Q: A lysine sits among greasy side chains on one helix of the target, a carrier domain-containing protein from Leptospira. Its sequence is: MEDKVKQIMAKVFAVDISQITEAIAPGKLKAWDSIRHMKMILALEEEFGIEFEPEEIGQMLNLKLVLNILSEKV

The starting nanobody is: QVQLVESGGGLVQAGASLRLSCAASGSISSRSILVMGWYRQAPGKQRELVAAILSRYGIPNYADSVKGRFTISRDRAKNMVYLQMNSLKPEDTAVYYCNFETFSYLELTNSWGQGTQVTVSS

In silico complex, binder last:
């Protein structure tokens, strides 16, 4: 799961996968703006065949939170 | 694999309105479409974003130069995106391109239409 999530994030943010670390967040990684955040959400929903709730979308603000929220829904 | 066809362009006077439409041809899953958008390119300038809409959530985003004048909308069932262009100005003159960004098989793919000319005379 984690490796696939990192690949999705790297593609959506248009950055090298080595930049997808525990330290990234909106405001820390310049590419993680509001538009790319929503693209990440949509790409995760398509890849894993799920739909996130609005409150979940707002909480997916670092790699650990993305993985934790995603694991609760798959 | 996705072919996009724009329509609705033309020659109009300043202050007029136009409605652009874009249809995706072929079988495409609406779920795989992340973003539908409109870009434009004037002669001698780089292609620029005009408006984009998140397919599932319907959340629009506009360039500052068109806010309040243009409205993007989509029909997910038909895989169509629209641009309502009001209060047109000569500086809106450009070729307008439709763009769909899709995600499947861990790949982001951008599909582009051939463009439709919009000319706004003063």
């Amino acid at each position: 799961m984690e490796d696939k999530v990192k690949q999705i994030m790297a593609k959506v943010f248009a950055v090298d996968i080595s930049q997808i670390t525990e330290a990234i967040a909106p405001g820390k990684l310049k590419a993680w703006d509001s538009i790319r955040h929503m693209k990440m959400i949509l790409a995760l929903e398509e890849e894993f065949g799920i739909e996130f709730e609005p409150e979940e979308i707002g909480q997916m603000l670092n790699l650990k939170l993305v993985l934790n929220i995603l694991s609760e829904k798959v | 694999q996705v072919q996009l066809v724009e329509s609705g362009g033309g020659l109009v006077q300043a202050g007029a309105s136009l409605r652009l439409s874009c249809a995706a041809s072929g079988s495409i899953s609406s779920r795989s479409i992340l973003v539908m958008g409109w870009y434009r390119q004037a002669p001698g300038k780089q292609r620029e974003l005009v408006a984009a809409i998140l397919s599932r959530y319907g959340i629009p985003n506009y360039a500052d130069s068109v806010k309040g004048r243009f409205t993007i909308s989509r029909d997910r069932a038909k895989n169509m995106v629209y641009l309502q262009m009001n209060s047109l100005k000569p500086e809106d003159t450009a070729v307008y391109y439709c763009n769909f960004e899709t995600f499947s098989y861990l790949e982001l793919t951008n599909s582009w239409g051939q463009g439709t000319q919009v000319t706004v005379s003063s």

How should I read the results?

A: Every structure and outcome is computed, with a model's assessment of the interface standing in for an assay. Numbering is sequential along each chain, not an antibody scheme. Edited residues are the binder's, and the partners they touch are the target's. Each mutant is built on and compared with the current lead, initially the starting nanobody.

Q: Y57A changes a CDR2 tyrosine that packs against target M38, I41, L42, E45 and I57 and hydrogen-bonds to E45. Does predicted binding match, exceed or fall short of the current lead's?

A: It falls short. The model cannot place this mutant reliably. Alanine is probably too small to cover that largely hydrophobic patch.

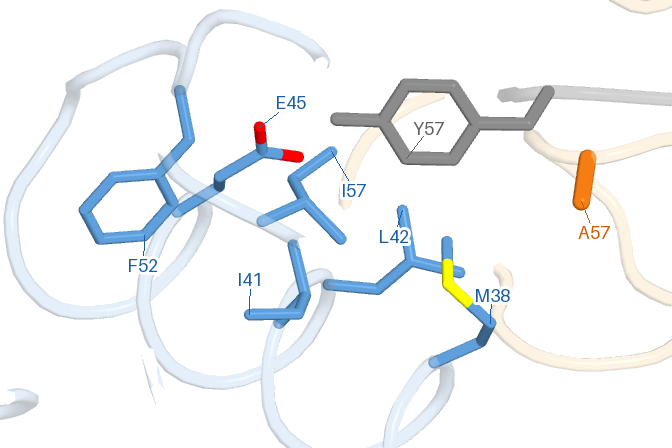
Y57A near target M38, L42 and E45, with the old side chain gray, the new one orange and target residues blue. In every panel, a dashed line is a polar contact in that particular model; the text goes by what most predictions agree on, which may be fewer bonds.

Q: L34Y/S104K alters a CDR1 leucine lying against L42 and A43, and a CDR3 serine with no steady partner. Does it improve predicted binding?

A: No, it makes it worse, and no dependable pose emerges. Tyrosine may crowd the helix, or the lysine may be responsible.

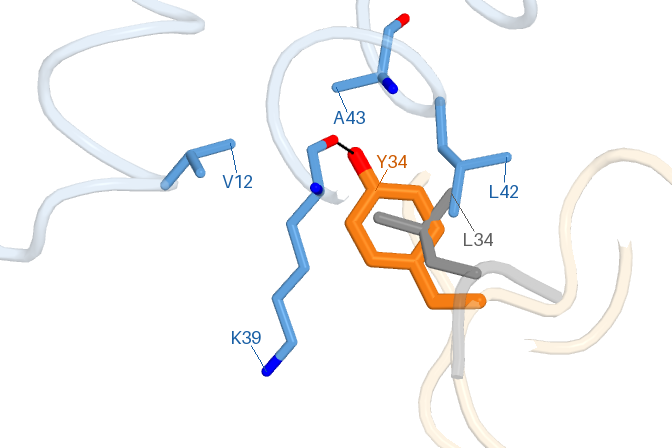
L34Y beside target L42 and A43.

Q: L34Y/F103W changes that same leucine and a CDR3 phenylalanine resting on I8 and A43. Is predicted binding unchanged?

A: No, it goes down, again with an uncertain pose. Two larger residues may not fit around A43, though neither is tested alone.

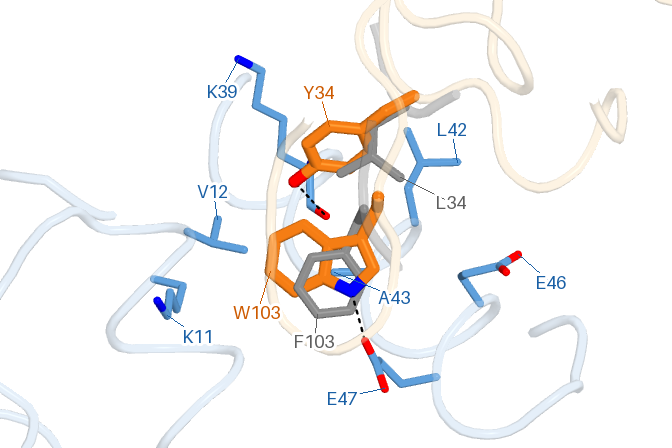
F103W and L34Y around target L42, A43 and E46.

Q: L34P/Y57F replaces both of those residues touching L42. True or false: predicted binding changes very little.

A: False; it deteriorates sharply, leaving no trustworthy pose. Proline could distort CDR1, while phenylalanine lacks the hydroxyl for E45. Their effects cannot be separated.

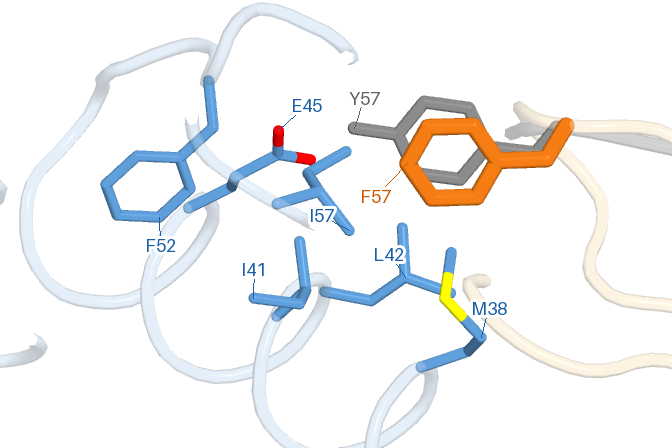
Y57F near target M38, L42 and E45.

Q: In CDR3, E101D/L108Q shortens a glutamate salt-bridged to K39 and replaces a leucine grazing K11 and V12. How does predicted binding compare?

A: It falls far short, and the placement is unreliable. Aspartate may not reach K39, and polar glutamine may suit V12 poorly.

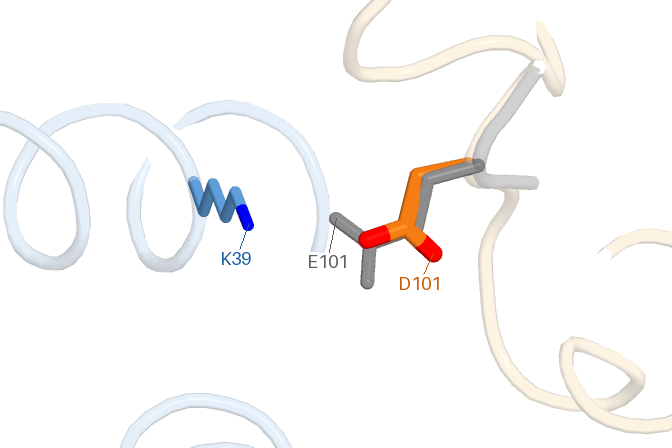
E101D near target K39, with the mutant laid onto the earlier design's pose.

Q: Y57I puts a branched side chain where tyrosine covers M38, L42 and their neighbors. Does predicted binding improve?

A: No, it is roughly neutral, so the current lead stays. Isoleucine keeps only M38 and L42, suggesting that covering these matters more than bonding to E45.

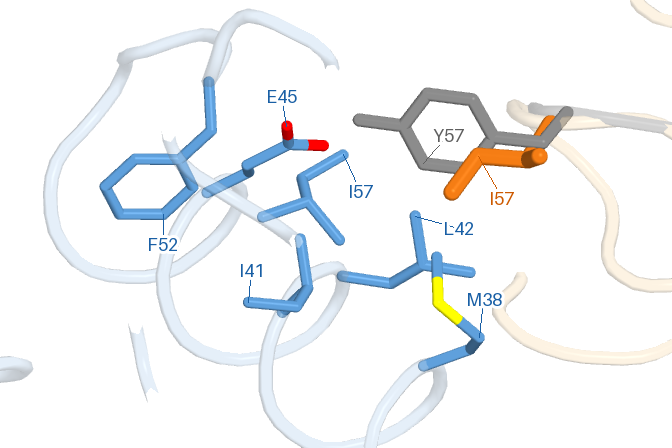
Y57I beside target M38 and L42.

Q: F103L/L106G alters the phenylalanine on I8 and A43, and a CDR3 leucine that touches K4, I8 and E47 and bonds to K11 through its backbone. Is predicted binding unchanged?

A: No, it drops steeply, with no credible pose. Together, the edits probably strip too much hydrophobic cover from I8.

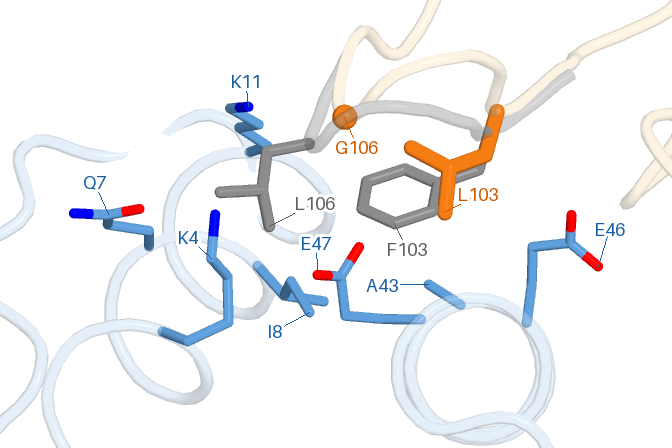
L106G and F103L near target K4, I8 and A43.

Q: V35N/N61L changes a CDR1 valine against K39 and a CDR2 asparagine against target I35. True or false: predicted binding barely moves.

A: True, and neither edit is kept. The new asparagine still touches K39, the leucine has no steady partner, and binder F103 picks up K11. The contact with target I35 seems dispensable.

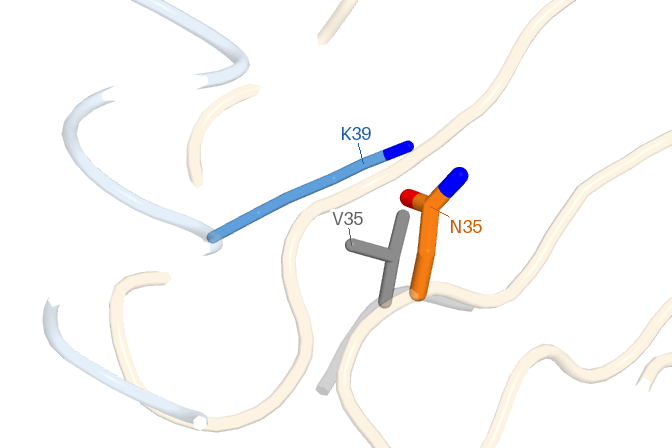
V35N beside target K39.

Q: R31F/V35D changes that valine and a CDR1 arginine, which salt-bridges E46, touches G49 and hydrogen-bonds to the backbone of E45 and I50. Where does predicted binding stand?

A: About level with the current lead, which stays. Phenylalanine only brushes E46 and binder L54 leaves L42, but aspartate pairs with K39. Gains and losses may cancel.

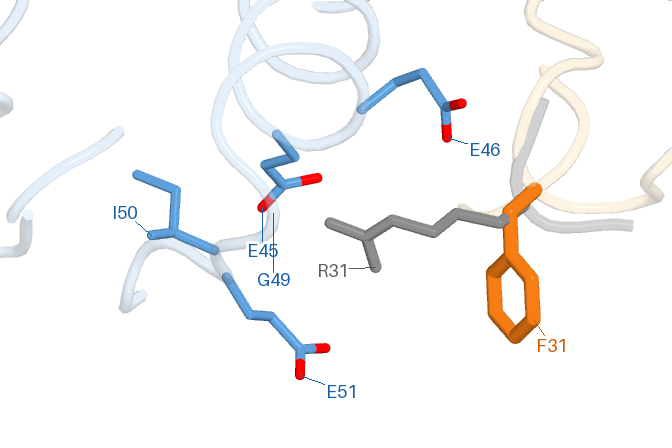
R31F near target E45, E46 and I50.

Q: V35E/L108I alters the valine on K39 and the leucine grazing K11 and V12. Does predicted binding improve?

A: Yes, and this becomes the current lead. Glutamate salt-bridges K39, isoleucine settles against K11 and V12, and binder L54 trades L42 for K39. Charge pairing and closer packing could both contribute.

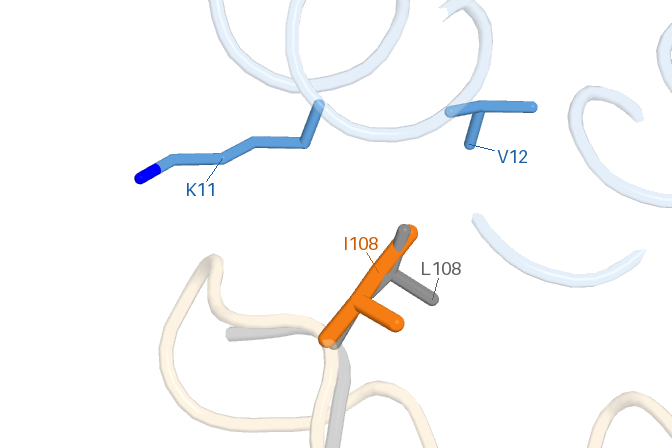
L108I beside target K11 and V12.

Q: R31S/L106M replaces the arginine around E46 and the leucine on K4, I8 and E47. Is predicted binding unchanged?

A: No, it goes up, and both edits join the current lead. Serine makes a single hydrogen bond, to E46. Methionine keeps leucine's partners and adds Q7 and a backbone bond to K11. Its flexible reach may help, but the pair shares the credit.

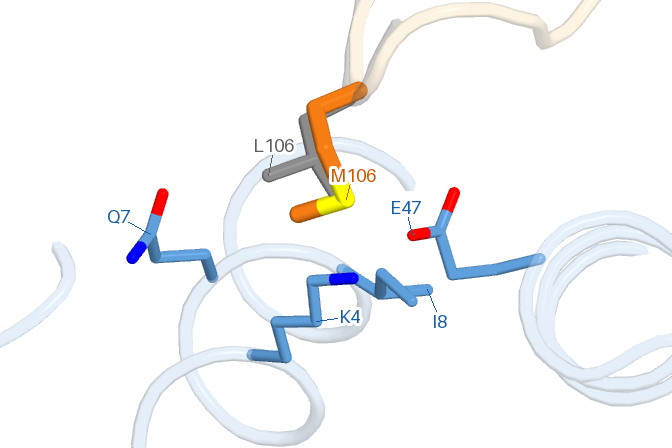
L106M among target K4, Q7, I8 and E47.

Q: R56F changes a CDR2 arginine that rests on L42 and salt-bridges E45 and E51. True or false: predicted binding changes very little.

A: False; it deteriorates. Phenylalanine keeps only L42, while binder L34 loses A43 and L54 gains target I35. The two glutamates probably want a positive partner.

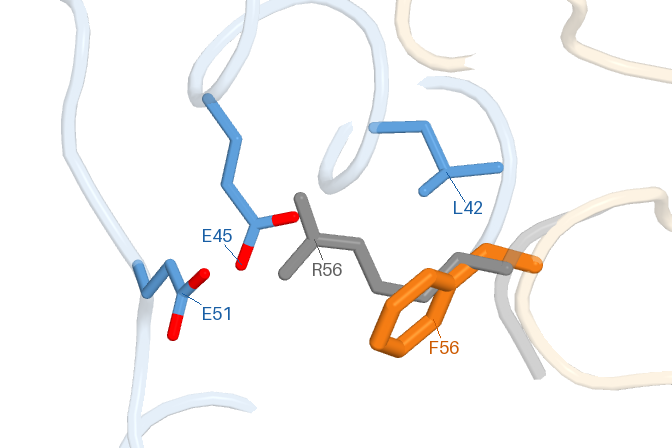
R56F near target L42, E45 and E51.

Q: F103I/E107D changes the phenylalanine, now on I8, A43 and E46, and a CDR3 glutamate salt-bridged to K11. How does predicted binding compare?

A: It falls far short. Aspartate keeps the bridge, but isoleucine trades I8 for E47, which also gains backbone bonds from binder Y105 and M106. Uncovering I8 or shifting the loop may be the cost.

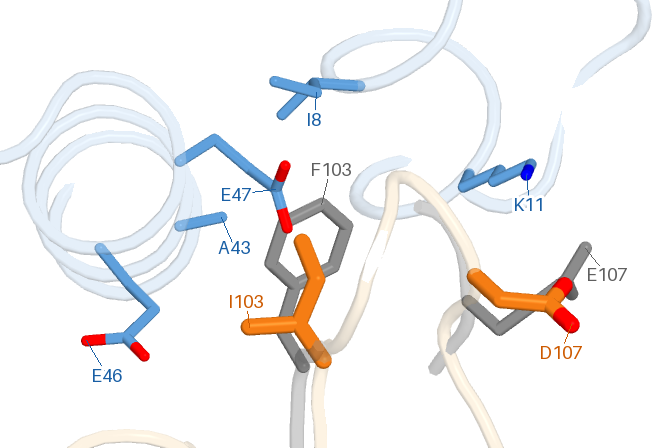
F103I and E107D near target I8, K11 and A43.

Q: M106L/I108L restores leucine at the positions spanning K4, Q7, I8, K11, V12 and E47. Does predicted binding improve?

A: No, it gets worse. Binder L106 misses Q7, L108 only skims K11, and F103 loses E46. Looser packing along this helix is the likely reason.

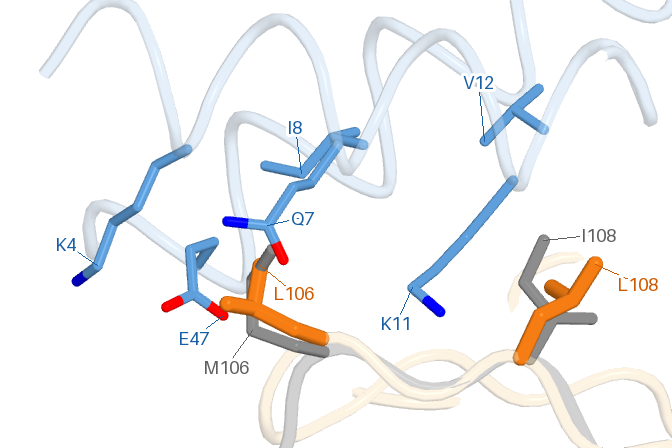
M106L and I108L along target Q7, I8, K11 and V12.

Q: Y57L replaces the tyrosine, now touching target M38, L42 and I57 and hydrogen-bonding to E45. Is predicted binding unchanged?

A: No, it goes up, giving a new current lead. Leucine touches just M38 and L42, and binder R56 lets go of L42. Its shape may fit better, but fewer contacts do not explain the gain. The neutral isoleucine result comes from a different background.

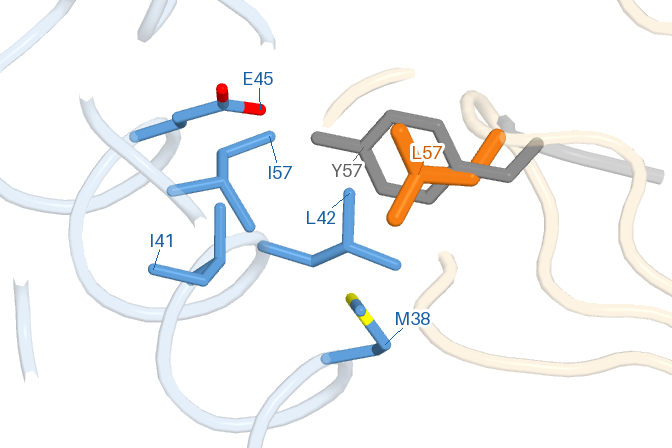
Y57L beside target M38 and L42.

Q: S104R changes the serine that has no steady partner. True or false: predicted binding changes very little.

A: True, and the edit is dropped. Arginine only grazes E46, probably too loosely for its charge to help.

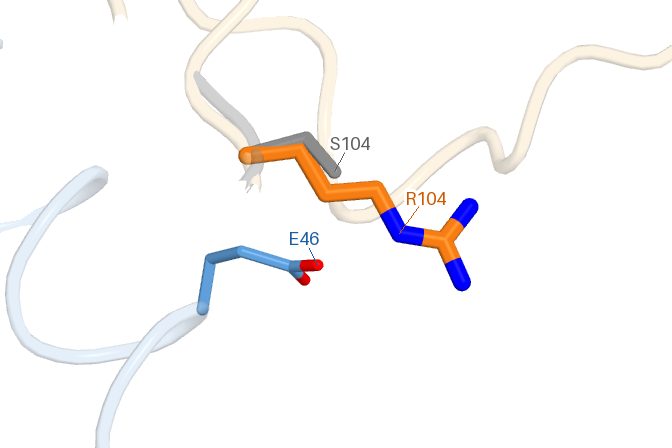
S104R near target E46.

Q: S32A/S55L alters a CDR1 serine against E46 and a CDR2 serine brushing L42. Where does predicted binding stand?

A: Far short of the current lead. Alanine hardly reaches E46, leucine finds no steady partner, and binder R56 shifts its packing from E51 to L42. These modest changes do not explain so large a drop.

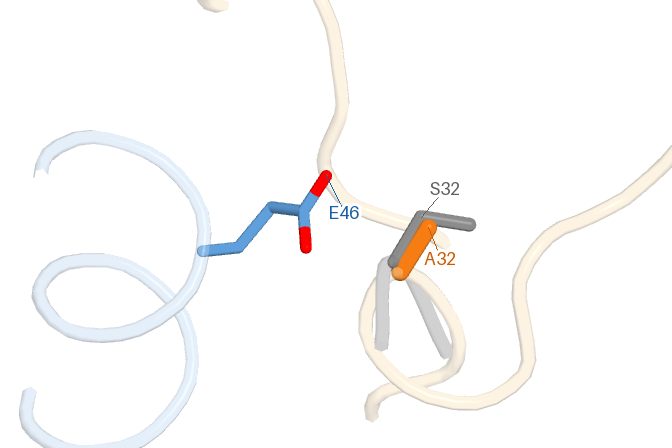
S32A beside target E46.

Q: E35D/M106L shortens the CDR1 glutamate paired with K39 and replaces the methionine on K4, Q7, I8 and E47. Does predicted binding improve?

A: No, it is roughly neutral, so the current lead stays. Aspartate keeps the salt bridge, while leucine loses Q7 and the backbone bond to K11. This hints that I108L matters more than M106L in their joint decline.

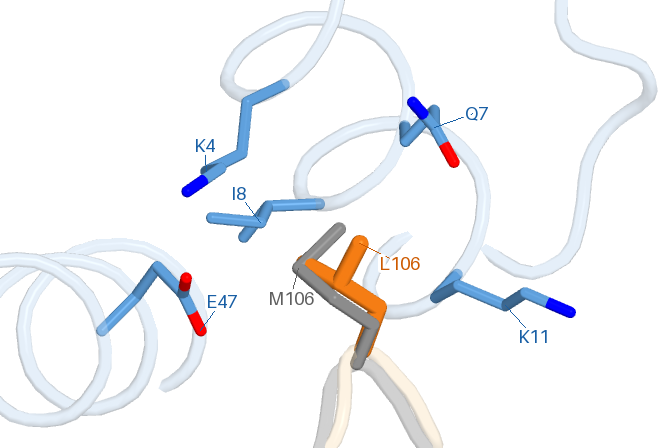
M106L among target K4, Q7, I8 and K11.

Q: R56T/I108V replaces the arginine bridging E45 and E51 and trims the isoleucine on K11 and V12. Is predicted binding unchanged?

A: No, it goes down heavily. Valine keeps both partners, but threonine touches only L42, and binder L34, L57 and F103 lose A43, L42 and E46, respectively. The missing salt bridges are the likeliest cause, as with R56F, though valine may contribute.

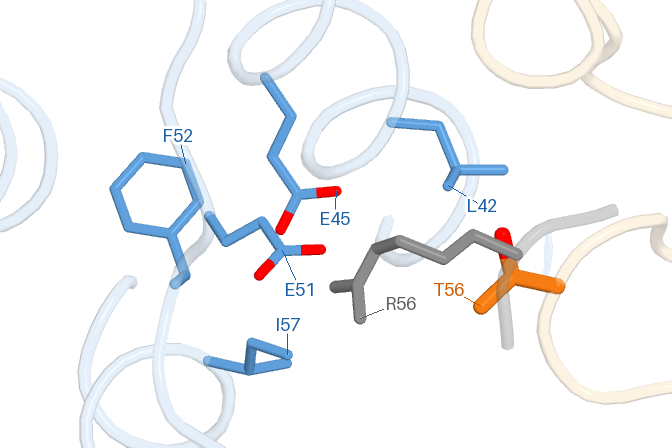
R56T near target L42, E45 and E51.

Q: Which design comes out best overall?

A: The one carrying R31S/V35E/Y57L/L106M/L108I. Its interface is confidently modelled, and it is predicted to bind far better than the starting nanobody: QVQLVESGGGLVQAGASLRLSCAASGSISSSSILEMGWYRQAPGKQRELVAAILSRLGIPNYADSVKGRFTISRDRAKNMVYLQMNSLKPEDTAVYYCNFETFSYMEITNSWGQGTQVTVSS

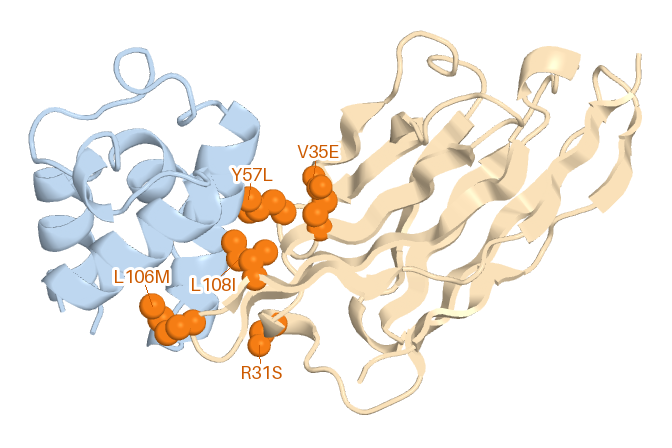
The final complex, with the target pale blue, the binder pale orange and side chains that differ from the start as orange spheres.

Q: What does this target want from a binder?

A: The predictions favor hydrophobic cover with matched charges around it. On the binder, that means L57 over target M38 and L42, L34 over L42 and A43, F103 and methionine or leucine at 106 over I8, and I108 against K11 and V12. Target K39 suits binder E101 plus an acid at 35, target E45 and E51 call for binder R56, and serines at 31 and 32 sit well against target E46.

The predictions disfavor losing the positive charge at binder position 56 or shrinking 57 to alanine. Replacing L34, E101, F103 or the serines at 32 and 55 also looks risky, although that evidence comes only from paired edits.